# Side-Chain Swaps in a Nanobody Directed at a Zinc Uptake Regulator

The target is the zinc uptake regulator from an unclassified Candidatus Tokpelaia.

Target sequence: MKLTSKQDSVLSLLLQEKKTLSAYTILERLRHQGFRAPLQVYRVLDKLIELGLVHRLESMNSFIACSYPQFENHTLIAFTICKHCENITEFHNKILNEELNKYMQTIHFQEEGTKLEIRGTCALCQKRQVIS

Starting nanobody, numbered sequentially along the chain: EVQLVESGGGLVQAGGSLRLFCAASGFTFSNYRMAWLRQAPGKRREWVALISPKGKAIYADSVKDRFTISRDNAKNTVSLQMNSLKPEDTAIYFCARLGGGRIDLWGQGTQVTVSS

All structures and changes in binding described here are computed, and none has been confirmed by measurement.

## The CDR loops

Adding Ile58Phe in CDR2 together with Leu98Ile and Gly101Val in CDR3 should make binding weaker. Neither the starting nanobody nor this variant can be placed reliably on the target, so no contact explains the loss. The start remains the running best.

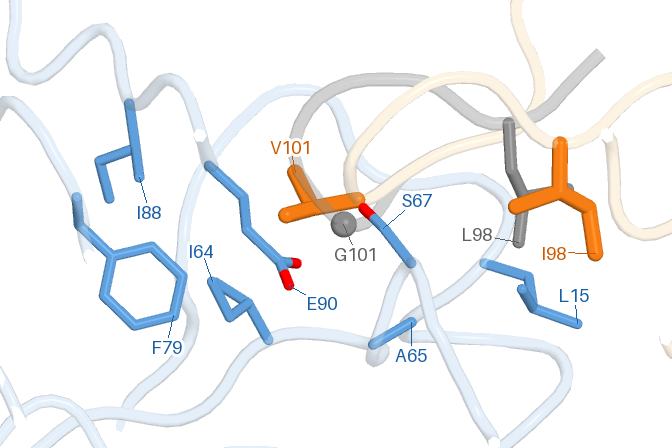
Gly101Val and Leu98Ile near target Leu15, Ile64 and Ser67, with old side chains gray, new ones orange and target residues blue. Only one of the repeated predictions is pictured each time, with dashes for its possible hydrogen bonds; a bond that most other predictions lack is treated as absent in the text.

The predicted effect of Gly101Asp alone is unfavorable. Aspartate adds charge and restricts a flexible backbone, but with the complex still uncertain, either explanation is conjecture.

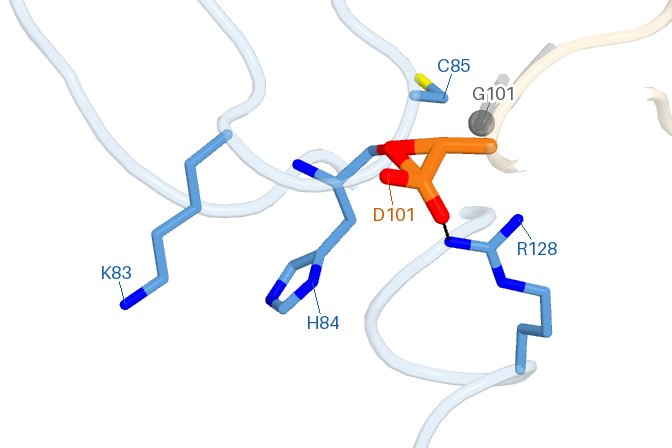
Gly101Asp near target Lys83, His84 and Arg128, with the old binder laid onto the new pose.

What Gly101Ala produces is essentially unaltered predicted binding. A methyl group seems tolerable here, though no definite binding mode emerges and glycine stays.

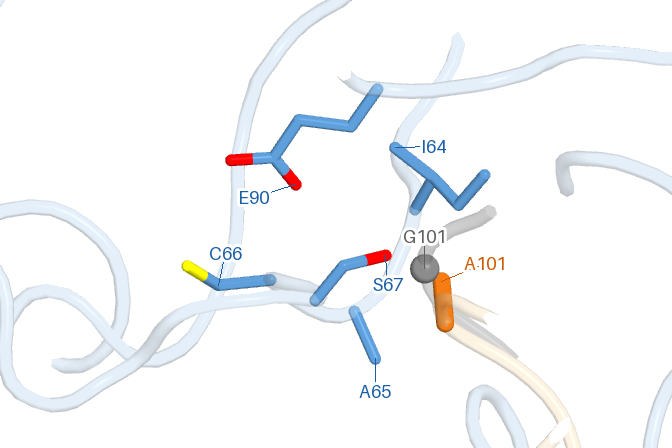
Gly101Ala near target Ile64, Ala65 and Ser67.

Asn31Ile, Pro53Gly and Ile103Leu, one in each CDR, are expected to leave binding about as it is. The orientation remains unresolved, opposing effects could be cancelling, and none of the swaps is kept.

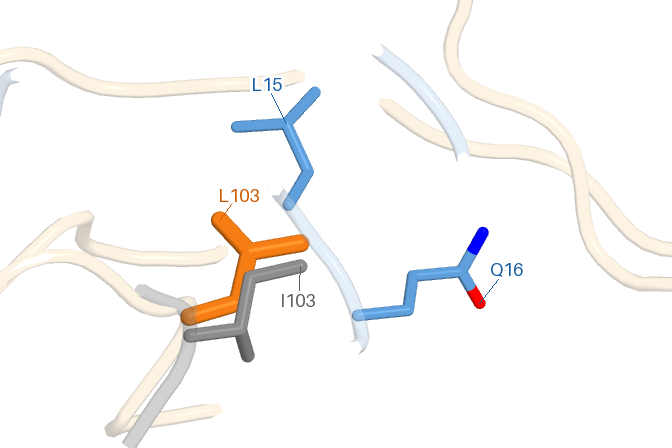
Ile103Leu near target Leu15 and Gln16.

Adding Gly100Leu to CDR3 should weaken binding. The loop may need glycine's compactness or flexibility, but there is no dependable structure to show it.

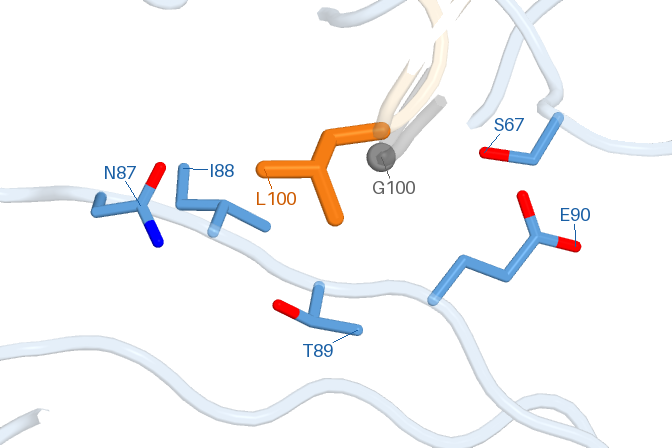
Gly100Leu near target Ser67, Ile88 and Glu90.

The computed effect of Arg33Ser in CDR1 is favorable. The nanobody now takes up a well-defined position, with its Ser33 hydrogen-bonding to the backbone of target Ser67. Removing the long, charged arginine plausibly lets it approach this target loop. The variant becomes the running best.

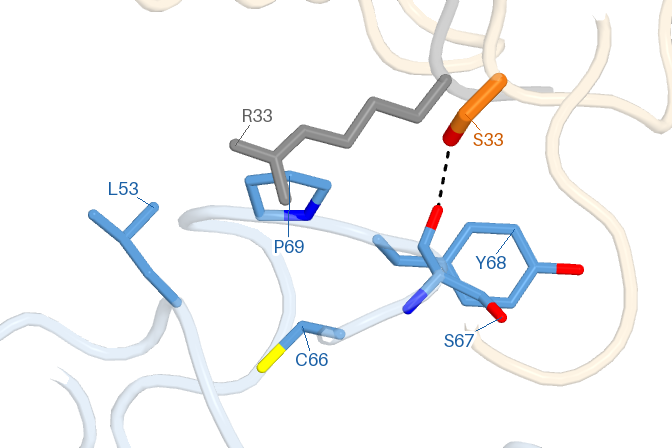
Arg33Ser near target Ser67, Tyr68 and Pro69.

## CDR2 and CDR3 at the target surface

What Ile58Phe produces on its own is tighter predicted binding. The ring lies against the same target residues as isoleucine did, Met1, Leu53 and Pro69, and may cover this nonpolar patch more fully. Binder Ala57 and Tyr59 gain main-chain hydrogen bonds with target Met1, and binder Arg102 bonds to the backbone of target Ile88, although binder Leu50 leaves target Leu15. The swap is carried forward, and its earlier failure may reflect its companions or the presence of Arg33.

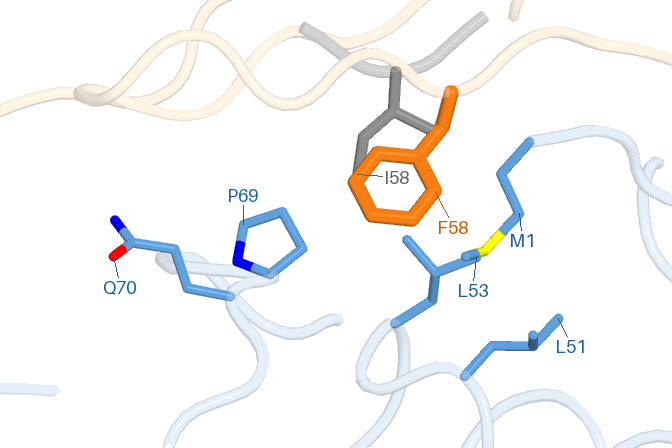
Ile58Phe near target Met1, Leu53 and Pro69.

Leu50Tyr, Gly101Phe and Ile103Thr together are predicted to weaken binding sharply, and the complex loses its definition. In the running best, Leu50 touches target Pro69, the Gly101 backbone bonds to target Ala65 and Ser67, and Ile103 both packs against and bonds to target Leu15. Crowding by the new rings or loss of nonpolar surface could be responsible, but the swaps cannot be separated.

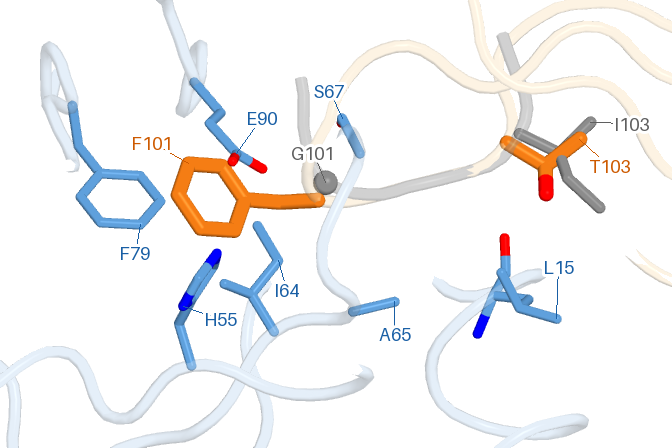
Gly101Phe and Ile103Thr near target Leu15, Ala65 and Ser67, with the variant laid onto the earlier design's pose.

Adding Ala57Leu to CDR2 should make little difference to binding. Either residue bonds to target Met1 through the main chain, and the larger side chain finds no partner. Alanine is retained.

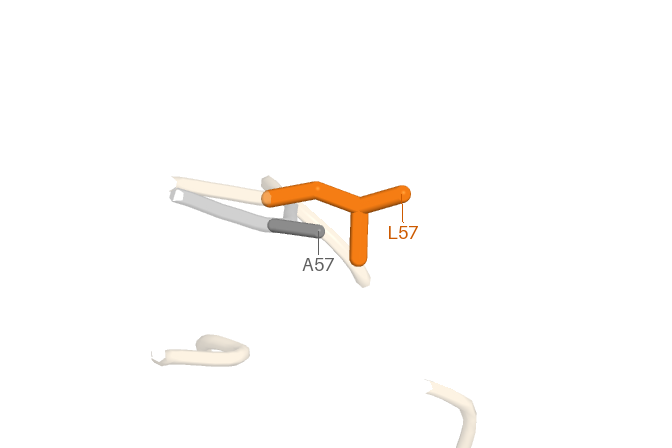
Ala57Leu, with no target residue close enough to be drawn.

The predicted effect of Ser33Gly, Phe58Tyr and Gly100Arg is strongly unfavorable, with no reliable complex remaining. The swaps remove the serine hydroxyl that bonds to target Ser67, add a hydroxyl at the nonpolar patch, and put a bulky cation where the binder's backbone meets that same Ser67. Any of these could do the damage.

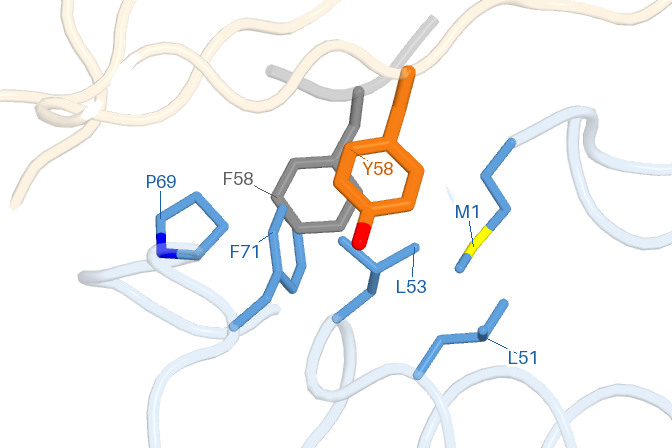
Phe58Tyr near target Met1, Leu53 and Pro69.

What Ser52Gln in CDR2 produces is tighter modelled binding, and it joins the running best. Serine touched target Pro69 and Gln70, whereas glutamine touches only Pro69, so the benefit probably lies in the surrounding adjustment. Binder Pro53 gains contact with target Pro69 as binder Phe58 loses it, and binder Leu50 settles against target Leu53. Framework Trp47 shifts its hydrogen bond from the side chain of target Asp8 to its backbone. Binder Ser33 loses its bond to target Ser67, suggesting that its small size matters more than that bond.

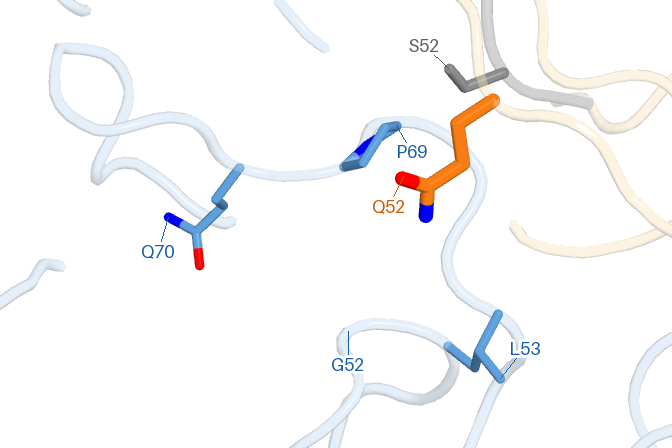
Ser52Gln near target Leu53, Pro69 and Gln70.

Phe58Trp is expected to weaken binding greatly. The indole keeps target Met1 and Leu53 and also reaches Leu3 and Leu51. Elsewhere, however, binder Lys54 leaves target Phe71, and binder Gly100 loses its main-chain bond with target Glu90. The larger ring seems to gain local contact by disturbing the wider fit, and phenylalanine stays.

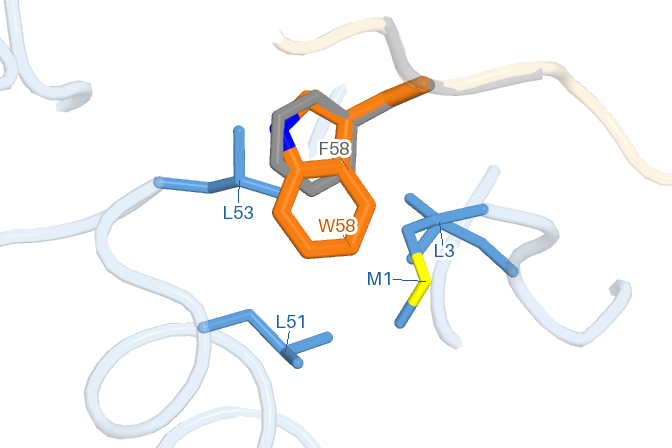
Phe58Trp near target Met1, Leu3, Leu51 and Leu53.

## CDR3 and its neighboring loops

Adding Gly101Ser should make binding much weaker. Serine hydrogen-bonds to target Thr89 but gives up glycine's backbone bonds to target Ala65 and Ser67. Binder Gly100 also loses its bond to target Ser67, while binder Leu50 and Lys54 part from target Leu53 and Phe71. The new polar contact appears to be poor compensation.

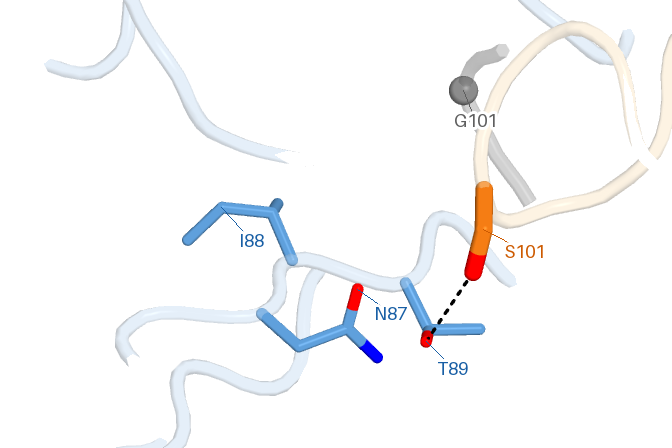
Gly101Ser near target Asn87, Ile88 and Thr89, with the old binder laid onto the new pose.

The computed effect of Ser33Pro, Phe58Tyr and Arg102Met is heavily unfavorable, and the nanobody can no longer be placed with confidence. Ser33 only grazed the target, but Arg102 bonded to the backbones of target Glu17, Lys18 and Ile88, which methionine's side chain cannot do. That loss, a stiffened CDR1 or the tyrosine hydroxyl could each contribute.

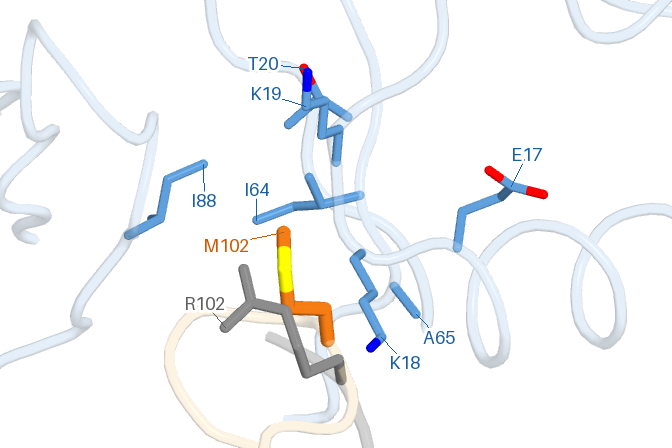
Arg102Met near target Glu17, Lys18 and Ile88.

What Ile103Pro produces is far weaker predicted binding and an uncertain complex. Isoleucine packs against target Leu15 and shares a main-chain hydrogen bond with it. Proline lacks an amide hydrogen, covers less surface and constrains the loop, so it may disrupt both interactions.

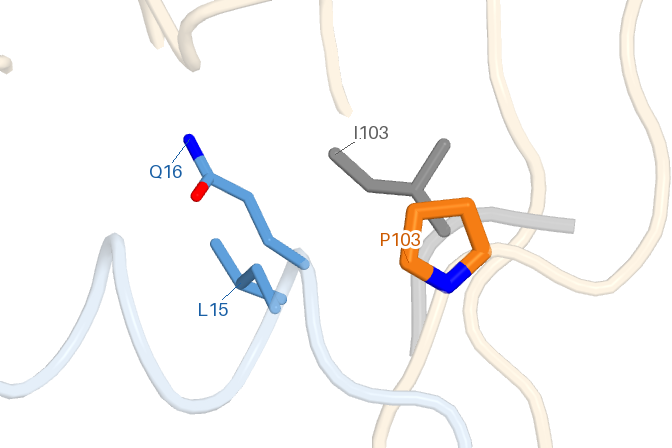
Ile103Pro near target Leu15 and Gln16.

Tyr32Phe in CDR1, with Gly101Ser and Arg102Pro in CDR3, is predicted to strengthen binding, and all three enter the running best. Phe32 rests against target Tyr68, where tyrosine had no lasting contact. Ser101 gives up glycine's bonds and only brushes the target. Pro102 loses arginine's bonds but packs against target Ile64 and Ala65, and its backbone bonds to target Ser67.

Elsewhere, binder Gly99 moves its hydrogen bond from target Ser67 to Tyr68, and binder Ile103 loses its bond with target Leu15. In the framework, Trp47 regains the side chain of target Asp8, and Asp65 forms a salt bridge with target Lys2. Since Gly101Ser alone fared badly, its companions seem to compensate, perhaps because proline takes over glycine's place on the target. No single swap can be credited.

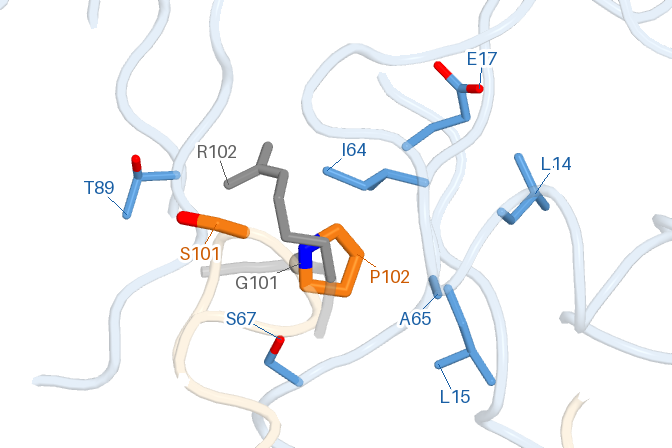
Arg102Pro and Gly101Ser near target Ile64, Ala65, Ser67 and Thr89.

Adding Leu50Ile to CDR2 should make binding far weaker. Both isomers touch target Leu53, but branching nearer the backbone may tilt the nanobody. Binder Phe32 leaves target Tyr68, and framework Leu37 and Arg45 lose interactions with target Gln16. New hydrogen bonds from binder Ser33 to target Ser67 and from binder Trp47 to target Ser12 apparently do not offset this.

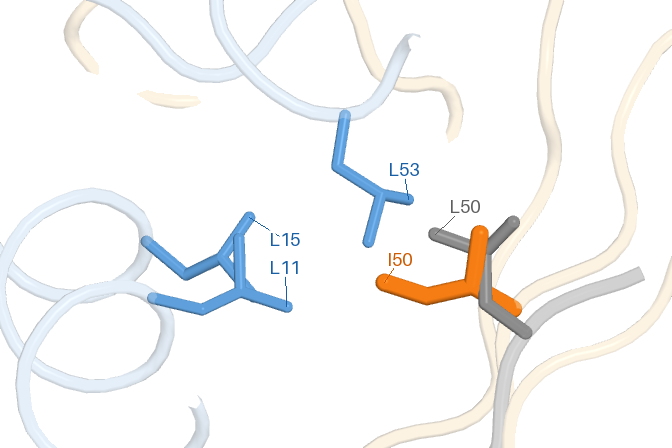
Leu50Ile near target Leu11, Leu15 and Leu53.

The predicted effect of Pro102Gln is strongly unfavorable, leaving no well-defined complex. Proline's ring had packed against target Ile64 and Ala65. Arginine served here alongside Gly101, so the need for a rigid, nonpolar residue may be specific to the loop containing Ser101.

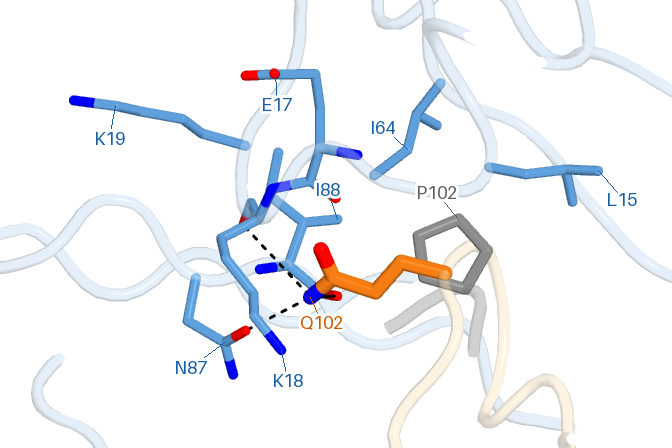
Pro102Gln near target Glu17, Lys18 and Ile64.

## The assembled interface

The best design overall carries Tyr32Phe, Arg33Ser, Ser52Gln, Ile58Phe, Gly101Ser and Arg102Pro. It has a confidently modelled interface and is predicted to bind far better than the start.

Final sequence: EVQLVESGGGLVQAGGSLRLFCAASGFTFSNFSMAWLRQAPGKRREWVALIQPKGKAFYADSVKDRFTISRDNAKNTVSLQMNSLKPEDTAIYFCARLGGSPIDLWGQGTQVTVSS

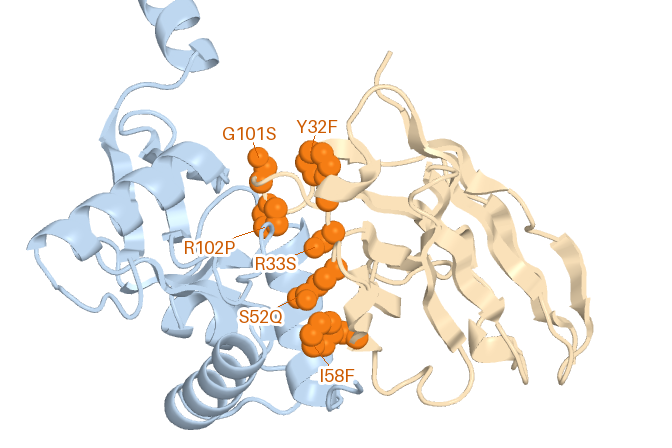
The final complex, with the target pale blue, the binder pale orange and side chains that differ from the start as orange spheres.

The predictions favor closely fitted nonpolar side chains on the binder: Phe58 against target Met1, Leu3 and Leu53, Leu50 against target Leu53, and Leu98 and Ile103 against target Leu15. Binder Gln52, Pro53, Lys54 and Phe32 cover the target loop from Tyr68 to Phe71, with a small serine preferred to arginine at binder position 33.

Main-chain hydrogen bonds supply much of the polar contact. Binder Ala57 and Tyr59 pair with the target's N-terminus, while binder Gly99, Gly100 and Pro102 engage target Ser67, Tyr68 and Glu90. The framework, never varied, also contributes, with Trp47 along the target helix from Asp8 to Leu15, Leu37 and Arg45 at target Gln16, and acidic Asp65 opposite target Lys2.

The predictions disfavor tryptophan at binder position 58, isoleucine at 50, leucine at 100, aspartate at 101, proline at 103 and glutamine in place of Pro102. They support Ser101 only in the company of Phe32 and Pro102, and they give little reason to pursue a new local contact at the expense of the fit across the whole interface.